# Substitutions in an antibody Fv against a CoA-binding domain-containing protein

The target is a CoA-binding domain-containing protein: MQDLINEFISQKRFAIVGATDDPQKYGNEIFKNLRSRGYEVYPVNPRLKELEGSKCYPTLSDIPVKVDVVDIVVPPTVAEEVVKEAKRLGLECIWLQPGAESEAIVSFCQENGMKVVYNVCVMMN

The starting Fv, numbered sequentially along each chain: VH: EVKLVESGGGLVKPGGSLKLSCAASGFTFKNYDLSWVRQTPEKRLEWVATIAFDLGSTYSLDSVKGRFTFFRDNARNTLYLQMSSLRSEDTAMYFCSRFDSSTGLDYWGQGTLVTVSS VL: DVLMTQTPLSLPVGLGDQASISCRSSQSLLYYLGINYLEWYLQKPGQSPKLLIYKASNRASGVPDRFSGSGSGTDFTLKISRVEAEDLGVYYCFQVLDTPPTFGGGTKLEIK

Computed backbone of the complex, before any changes:
Amino acid sequence: MQDLINEFISQKRFAIVGATDDPQKYGNEIFKNLRSRGYEVYPVNPRLKELEGSKCYPTLSDIPVKVDVVDIVVPPTVAEEVVKEAKRLGLECIWLQPGAESEAIVSFCQENGMKVVYNVCVMMN
Amino acid sequence: EVKLVESGGGLVKPGGSLKLSCAASGFTFKNYDLSWVRQTPEKRLEWVATIAFDLGSTYSLDSVKGRFTFFRDNARNTLYLQMSSLRSEDTAMYFCSRFDSSTGLDYWGQGTLVTVSS
Amino acid sequence: DVLMTQTPLSLPVGLGDQASISCRSSQSLLYYLGINYLEWYLQKPGQSPKLLIYKASNRASGVPDRFSGSGSGTDFTLKISRVEAEDLGVYYCFQVLDTPPTFGGGTKLEIK
């Protein structure tokens, strides 16, 4: 797990699925944290057009570049659909934040050759 | 056959402690998230916590953080809830439920009653 | 927290009649790829709750086709086309999109 974590944090472009403008939500903290660390951050939230000066995208397929890491900050029922779309788009690096993971999602990633980090917070790494 | 059996409930005074258990069988326990859901005397349902599969990360109501500790023992197929600093509003039937990310809380135990009263 | 409001609180019905139960959420449950993250549960007398419907309209395994869920966004409906005695109990809607996930207050289905 730690080698995958190191590989993911060495990348540049992060999609944040579940980024939000609610300062009491985990997706807000993660967006601010990653942006402050110099990553190219692509917030994904079907409810938002913009997040703190950045364009916000309804889905992964709406992002105009191929991101390096998909960082998932939504409940597992939502995350399951996100990883299926990530596979369809050829996105191979999945980070499931605490609260986003299930065994079914992790198995799906592994069975489809997708690298998956779970059970660890991106902000603590 | 999926089965979940809660135990450890009882009568306790405010400020007291209890440890609840949920014994599971009929499925690969370590592969599933498990949840605690409580039902108040007024019959309201309230999600309390989810304990993630395998490694056991926990997500819970803010009102129980610092008072309730959740953990799972995959070798014994058992989920635990350690309650402390109990309040009258914690009085409820506590259910253990299996979580499936595709469908939801698909199997529930019969519950164990916790009564917090002076 | 997302407030879930069910109506009616109590629904007396004759056997064989259609029943309709409403659930409203304080925030939209329509999200990624147009999916609604709402579930329905039935708690029969003396029993624990059981899952009936997930993602607003999909029946859980073993649930009869007389149960149907519909709606989108903030307004959802559970229908029972021909009520049977085994359908009596309290129905709860449940949102699983926003943390904490939250239940509605319940609708008691009872025979006239």
């Amino acid at each position: 797990m730690q080698d995958l974590i190191n590989e993911f944090i060495s990348q540049k472009r992060f999609a944040i699925v579940g980024a939000t403008d609610d300062p009491q939500k985990y997706g807000n903290e993660i967006f601010k944290n990653l942006r402050s660390r110099g990553y190219e951050v692509y917030p994904v939230n079907p409810r938002l057009k913009e997040l703190e000066g950045s364009k916000c995208y309804p889905t992964l397929s709406d992002i105009p570049v191929k991101v390096d890491v998909v960082d998932i900050v939504v409940p597992p029922t939502v995350a399951e659909e996100v990883v299926k779309e990530a596979k369809r788009l050829g996105l191979e690096c999945i980070w499931l934040q605490p609260g986003a993971e299930s065994e079914a999602i992790v198995s799906f990633c592994q069975e489809n050759g997708m690298k998956v980090v779970y059970n660890v917070c991106v902000m603590m790494n | 056959e999926v089965k979940l059996v809660e135990s450890g409930g009882g009568l306790v005074k405010p400020g007291g402690s209890l440890k609840l258990s949920c014994a599971a069988s009929g499925f690969t326990f370590k592969n599933y998230d498990l949840s605690w859901v409580r039902q108040t005397p007024e019959k309201r349902l309230e999600w309390v916590a989810t304990i993630a599969f395998d490694l056991g990360s926990t997500y819970s109501l803010d009102s129980v953080k610092g008072r309730f500790t959740f953990f799972r023992d995959n070798a014994r197929n058992t989920l635990y809830l350690q309650m402390s600093s109990l309040r009258s509003e914690d009085t409820a039937m506590y259910f253990c439920s299996r979580f499936d990310s595709s469908t939801g809380l698909d199997y529930w135990g019969q519950g164990t009653l916790v009564t917090v009263s002076s | 927290d997302v407030l879930m409001t069910q109506t009616p609180l109590s629904l007396p019905v004759g056997l064989g009649d259609q029943a309709s139960i409403s659930c409203r959420s304080s925030q939209s449950l329509l999200y990624y790829l147009g999916i609604n993250y709402l579930e329905w549960y039935l708690q029969k007398p003396g029993q624990s709750p059981k899952l009936l419907i997930y993602k607003a309209s999909n029946r859980a395994s073993g649930v009869p086709d007389r149960f149907s869920g519909s709606g989108s966004g903030t307004d959802f409906t559970l229908k029972i086309s021909r009520v049977e005695a085994e359908d009596l109990g309290v129905y709860y809607c449940f949102q699983v999109l926003d943390t904490p996930p939250t239940f509605g207050g319940g609708t008691k289905l009872e025979i006239k």

Every structure here, and every gain, loss or tie in binding, is computed rather than measured.

1. In the starting design, our first baseline, heavy Ser57 hydrogen-bonds to target Asn119, light Tyr32 to target Glu85 and the Leu60 backbone, and light Leu97 touches target Arg47. Does heavy Ser57→Leu + light Tyr32→Arg + light Leu97→Met improve predicted binding? No, it declines sharply. The mutant has no reliable pose, so contacts cannot identify the cause.

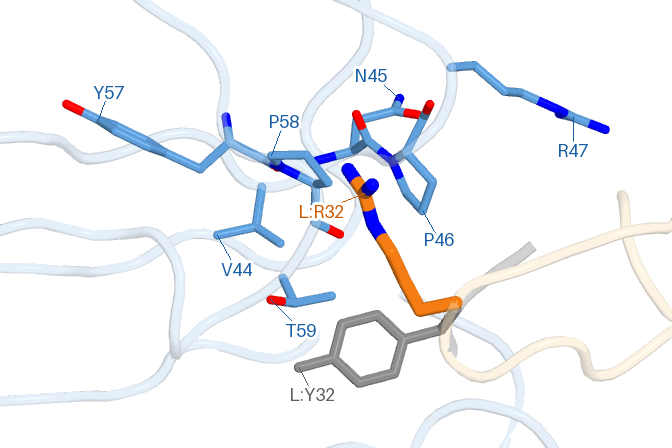
Light Tyr32→Arg overlaid on the baseline pose near target Pro46, Arg47 and Thr59, with old side chains gray, new ones orange and target residues blue. Throughout, dashed lines are the polar contacts of just the one model drawn; only those that persist from model to model count as bonds in the text.

2. Heavy Leu55 touches target Asn119, heavy Ser101 hydrogen-bonds to target Glu80 and Ser102, and light Tyr37 rests on target Thr77 and Val78. Does heavy Leu55→Phe + heavy Ser101→Arg + light Tyr37→Trp raise computed binding? It doesn't; it lowers it greatly. Trp37 keeps its partners, but Arg101 loses the Glu80 bond, and Phe55 takes over target Glu101 and Ser102 from heavy Phe53. Three larger side chains may crowd the interface.

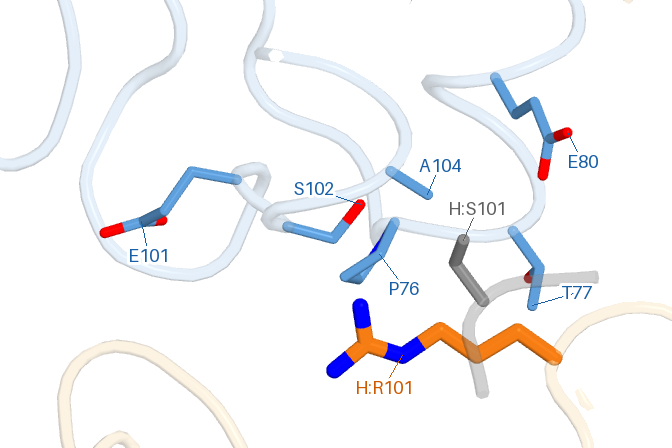
Heavy Ser101→Arg beside target Pro76, Thr77, Glu80 and Ser102.

3. Heavy Asn31 touches target Glu103, and heavy Ser101 sits against target Pro76. Is predicted binding diminished by heavy Asn31→Lys + heavy Ser101→Thr? No, it is enhanced, and this mutant becomes the baseline. Thr101 loses the Glu80 hydrogen bond but keeps the one to target Ser102, and packs against both residues, Pro76 and Ile105. Its extra methyl may fill spare room, while Lys31 brings a complementary charge to Glu103. Either could contribute.

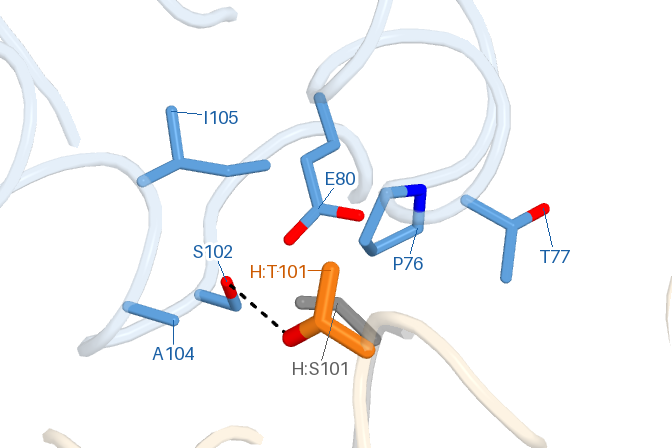
Heavy Ser101→Thr among target Pro76, Glu80, Ser102 and Ile105.

4. Light Asp98 forms a salt bridge with target Arg47. Does light Asp98→Glu leave modelled binding better or worse than the baseline? Worse. Glutamate bridges to both Arg47 and target Lys25, but light Leu97 leaves Arg47 and light Thr99 loses its backbone bond to Lys25. The extra reach seems to unsettle its neighbors.

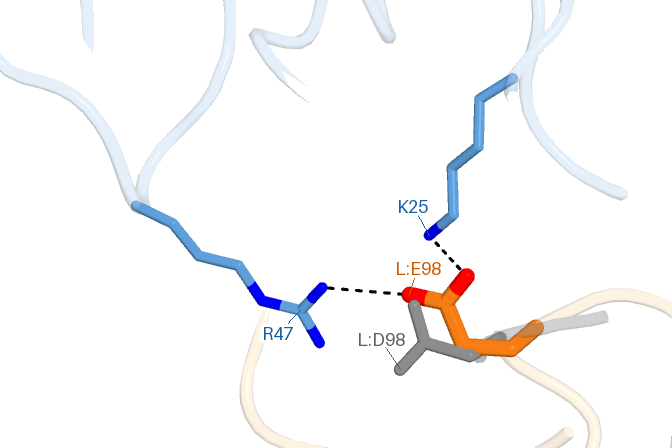
Light Asp98→Glu with target Lys25 and Arg47.

5. Heavy Asp54 has no stable partner, light Tyr31 lies against target Asn45, Pro46, Arg47 and Val78, and light Tyr37 covers target Thr77 and Val78. If we make heavy Asp54→Thr + light Tyr31→Lys + light Tyr37→Arg, do we lose predicted affinity? Yes, it falls steeply, and no dependable pose emerges. Two positive charges may be poor replacements for rings near a valine and an arginine.

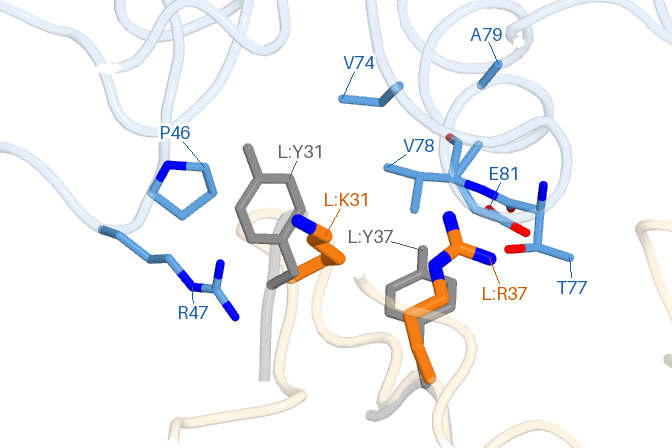
Light Tyr31→Lys + Tyr37→Arg overlaid on the baseline pose near target Arg47, Thr77 and Val78.

6. Light Ser28 bonds through its backbone to target Arg47, and light Lys55 pairs with target Glu81. Does light Ser28→Ala + light Lys55→Asn improve computed binding over the baseline? No, it declines. Alanine preserves the backbone bond, but the shorter, neutral Asn55 finds no lasting partner, making the lost salt bridge the likelier cause.

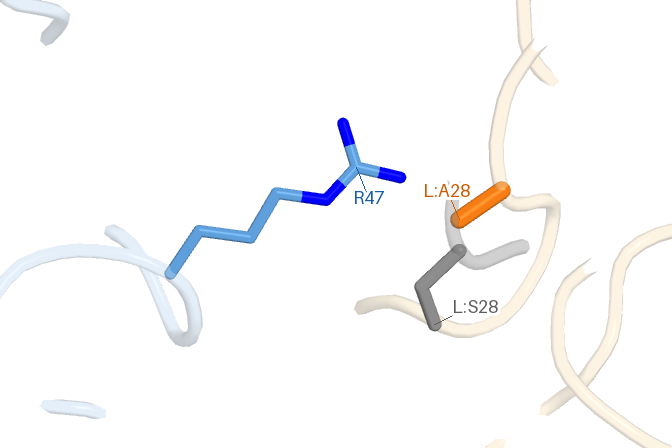
Light Ser28→Ala beside target Arg47.

7. Light Tyr31 and Tyr37 both touch target Val78, with Tyr31 also reaching target Asn45, Pro46 and Arg47. Does light Tyr31→Leu + light Tyr37→Phe raise predicted binding? It doesn't; it lowers it substantially. Phe37 keeps its contacts, whereas Leu31 holds only Pro46 and Arg47. Leucine probably cannot span this patch as a ring does, though the missing hydroxyl at 37 may also matter.

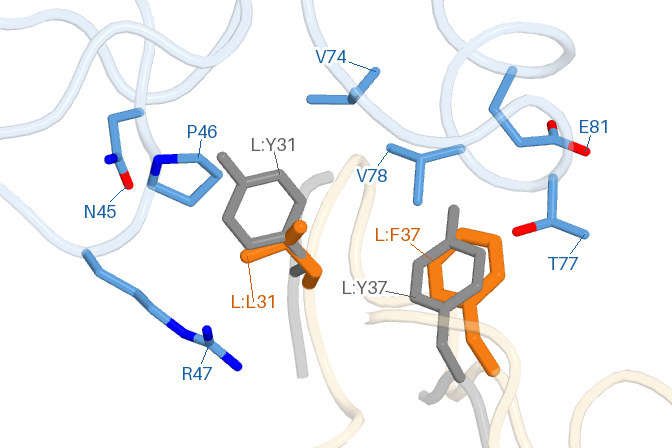
Light Tyr31→Leu + Tyr37→Phe with target Asn45, Pro46, Arg47, Thr77 and Val78.

8. Heavy Phe99 leans on target Pro76 and Thr77. Is modelled binding diminished in the heavy Phe99→Val mutant? No, it is enhanced, and the baseline takes on this substitution. Valine makes no persistent target contact, but heavy Thr101 gains a backbone hydrogen bond to Thr77. Removing the ring may let the loop settle more favorably.

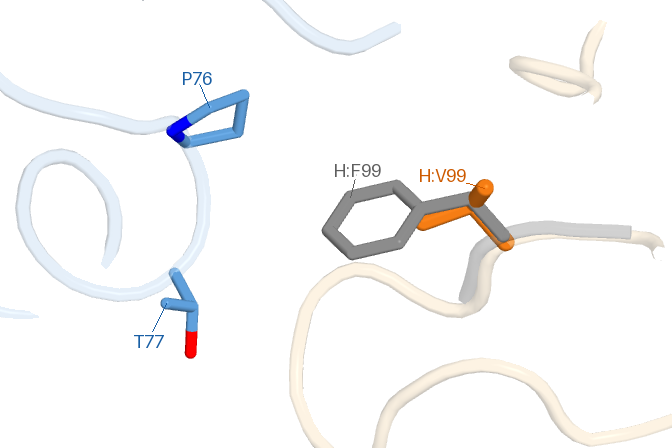
Heavy Phe99→Val near target Pro76 and Thr77.

9. Heavy Ala52 grazes target Glu101, and light Asp98 pairs with target Arg47. Is predicted binding better or worse with heavy Ala52→Ser + light Asp98→Glu? Neither; it looks about equal, so the baseline stays. Ser52 remains peripheral, and Glu98 again bridges target Lys25 and Arg47, now without costing neighboring contacts. In neither mutant does the second bridge bring a net gain.

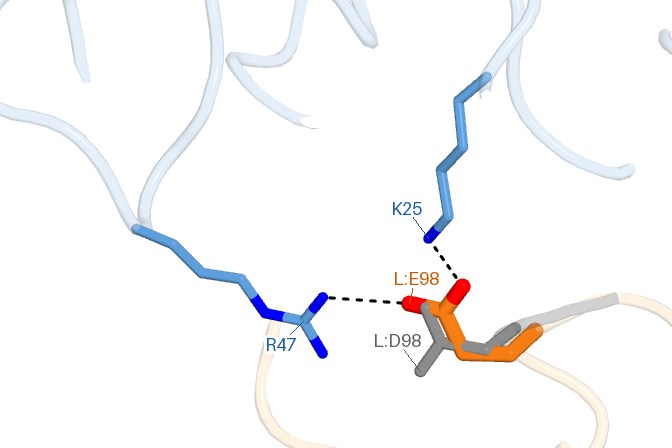
Light Asp98→Glu alongside target Lys25 and Arg47.

10. In this baseline, light Tyr31 spans target Asn45, Pro46, Arg47, Val74 and Val78. If we make light Tyr31→Pro, do we lose computed affinity? Yes, it drops drastically, with no trustworthy pose. Proline removes the broad aromatic face and constrains the backbone, and either could undermine this loop's fit.

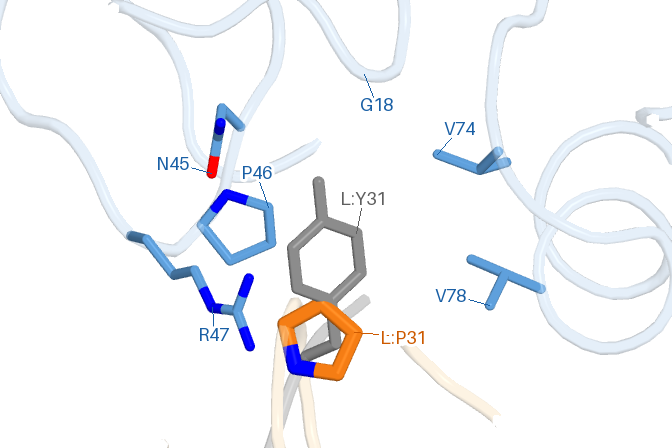
Light Tyr31→Pro overlaid on the baseline pose near target Asn45, Pro46, Arg47, Val74 and Val78.

11. Heavy Lys31 touches target Glu103, and heavy Ser102 hydrogen-bonds to target Glu80. Does heavy Lys31→Tyr + heavy Ser102→Thr improve predicted binding? No, it is on a par with the baseline, which stands. Both contacts survive, suggesting that position 31 need not be charged and that either small hydroxyl side chain serves at 102.

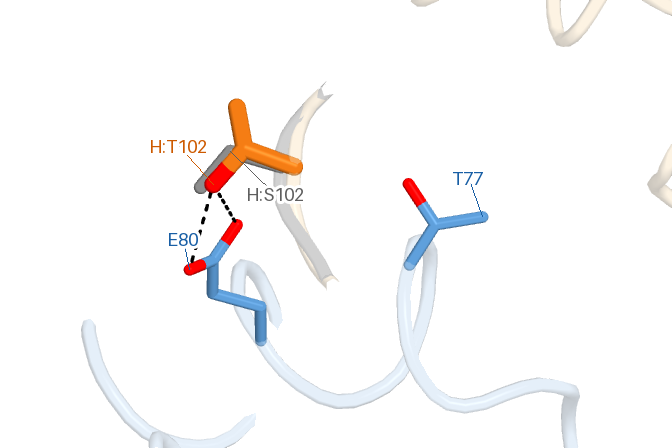
Heavy Ser102→Thr beside target Thr77 and Glu80.

12. Heavy Asp33 brushes target Pro76 and Glu101, while light Tyr37 covers target Thr77 and Val78. Does heavy Asp33→Gly + light Tyr37→Met raise modelled binding? It doesn't; it lowers it severely. Met37 keeps both partners, Gly33 has none, and heavy Thr101 loses its bond to target Ser102. Two more flexible residues may loosen the interface, though their shares are unknown.

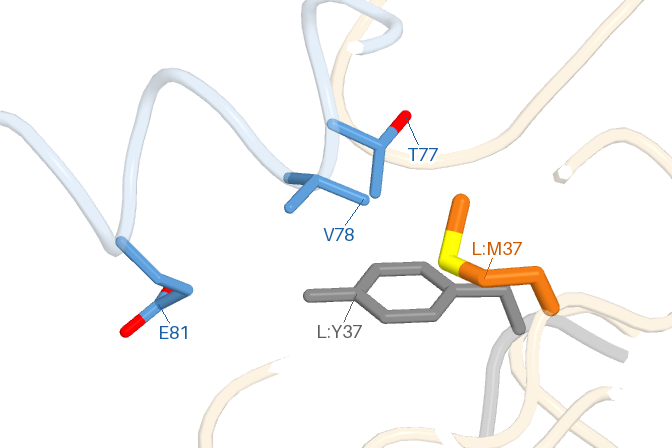
Light Tyr37→Met with target Thr77, Val78 and Glu81.

13. Heavy Phe53 lies across target Glu101, Ser102, Glu103 and Tyr118, heavy Ser102 bonds to target Glu80, and light Tyr37 meets target Thr77 and Val78. Is predicted binding diminished by heavy Phe53→Arg + heavy Ser102→Asn + light Tyr37→Trp? Yes, greatly. Arg53 gains a salt bridge to Glu103 but leaves Glu101 and Tyr118, Asn102 loses the Glu80 bond, and Trp37 adds target Glu81. The new contacts apparently cannot repay those lost.

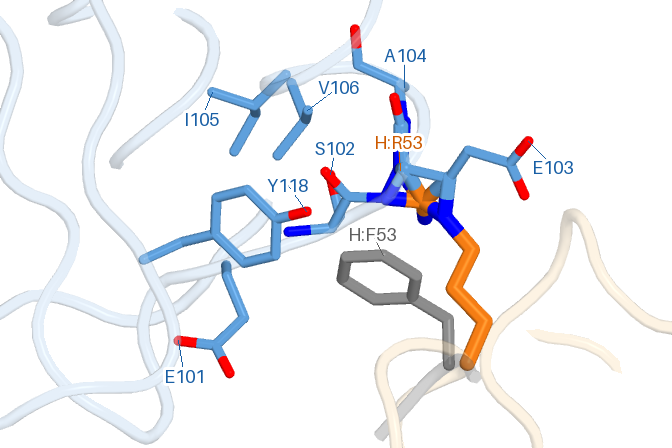
Heavy Phe53→Arg near target Glu101, Ser102, Glu103 and Tyr118.

14. Heavy Phe53 and light Tyr37 hold those same patches, and light Thr99 bonds through its backbone to target Lys25. Does heavy Phe53→Leu + light Tyr37→Phe + light Thr99→Met make computed binding better or worse? Worse. Leu53 retains only target Glu103, Phe37 keeps its partners, and Met99 trades Lys25 for target Pro75. Reduced coverage at 53 is one plausible cause.

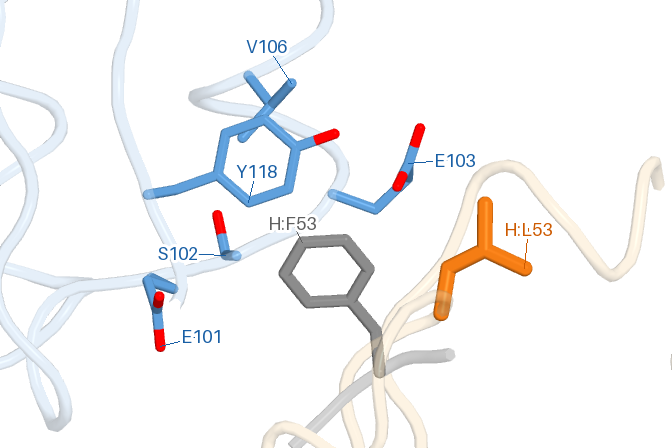
Heavy Phe53→Leu near target Glu101, Glu103 and Tyr118.

15. Heavy Phe53 spans target Glu101 to Glu103 and Tyr118, while light Tyr32 nestles among target Val17, Thr59, Glu81 and Val82, bonding to Glu85 and the Leu60 backbone. If we make heavy Phe53→Leu + light Tyr32→Trp, do we lose predicted affinity? Yes, a great deal. Leu53 keeps only Glu103 and Tyr118, and Trp32 touches more residues but forms neither hydrogen bond. Extra bulk seems a poor replacement for a well-placed hydroxyl, although Leu53 may share the blame.

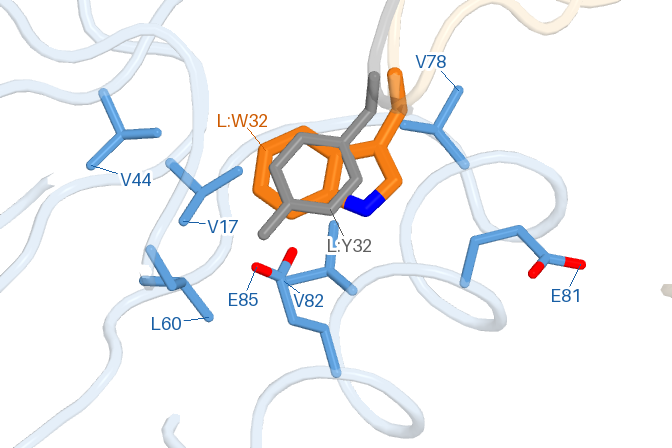
Light Tyr32→Trp among target Val17, Leu60, Val82 and Glu85.

16. Light Leu97 packs against target Arg47, and light Asp98 pairs with its charge. Does light Leu97→His + light Asp98→Asn improve modelled binding? No, it declines sharply, leaving no credible pose. Neutral asparagine cannot form the salt bridge and histidine is more polar than leucine, so both holds on Arg47 may suffer.

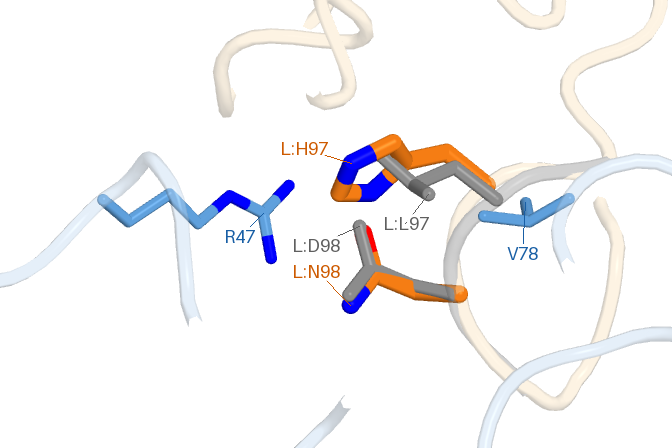
Light Leu97→His + Asp98→Asn overlaid on the baseline pose near target Arg47 and Val78.

17. Heavy Asp33 only skims target Pro76 and Glu101, and neither heavy Leu55 nor light Leu30 has a regular partner in this baseline. Does heavy Asp33→Asn + heavy Leu55→Gly + light Leu30→Glu raise predicted binding? It does, and all three are kept. Asn33 bonds to the Glu101 backbone and touches target Ser102. Heavy Asp54 gains a bond to target Asn119, though heavy Tyr59 loses one to target Gly99. Removing a negative charge near Glu101 may help, but Gly55 and Glu30, despite making no steady contact, could act indirectly.

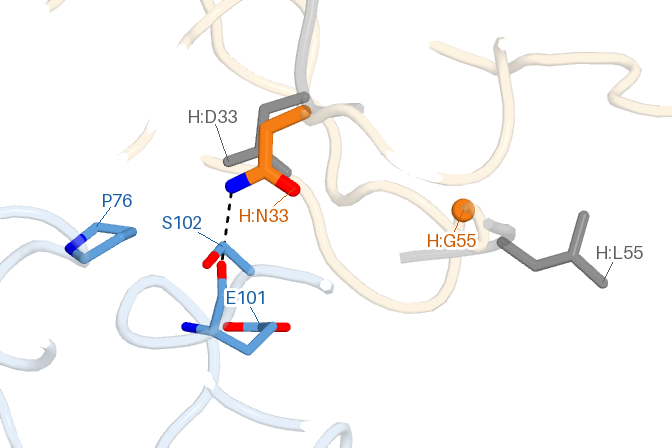
Heavy Asp33→Asn + Leu55→Gly near target Pro76, Glu101 and Ser102.

The best design carries heavy Asn31→Lys + Asp33→Asn + Leu55→Gly + Phe99→Val + Ser101→Thr and light Leu30→Glu. It has a confidently modelled interface and is predicted to bind far better than the start: VH: EVKLVESGGGLVKPGGSLKLSCAASGFTFKKYNLSWVRQTPEKRLEWVATIAFDGGSTYSLDSVKGRFTFFRDNARNTLYLQMSSLRSEDTAMYFCSRVDTSTGLDYWGQGTLVTVSS VL: DVLMTQTPLSLPVGLGDQASISCRSSQSLEYYLGINYLEWYLQKPGQSPKLLIYKASNRASGVPDRFSGSGSGTDFTLKISRVEAEDLGVYYCFQVLDTPPTFGGGTKLEIK

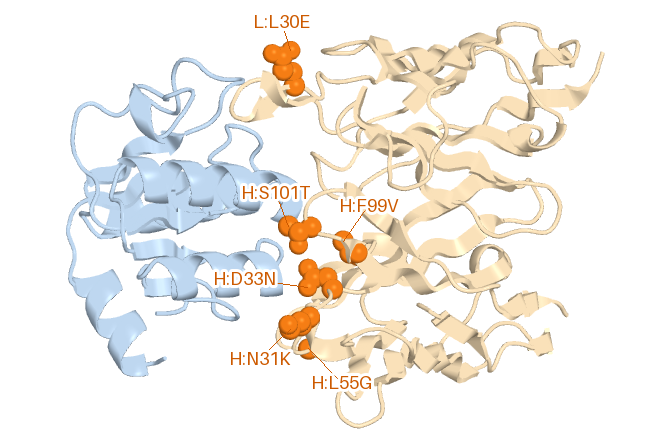
The final complex, with the target pale blue, the binder pale orange and side chains that differ from the start as orange spheres.

On the light chain, the predictions favor keeping three tyrosines: Tyr31 across target Asn45 to Arg47, Tyr32 bonded to target Leu60 and Glu85, and Tyr37 over target Thr77 and Val78. Only Tyr31 is tested alone. They also favor complementary charges, with light Asp98 facing target Arg47 and light Lys55 facing target Glu81.

On the heavy chain, they favor Phe53 spread from target Glu101 to Tyr118, and small hydroxyl side chains at 101 and 102 around target Glu80. Valine is preferred to phenylalanine at heavy 99, neutral asparagine appears to suit heavy 33, and heavy 31 tolerates lysine or tyrosine.

The predictions argue against replacing the contact rings, crowding the heavy loop beside target Pro76, or giving up established hydrogen bonds and packing for an extra salt bridge or a larger side chain.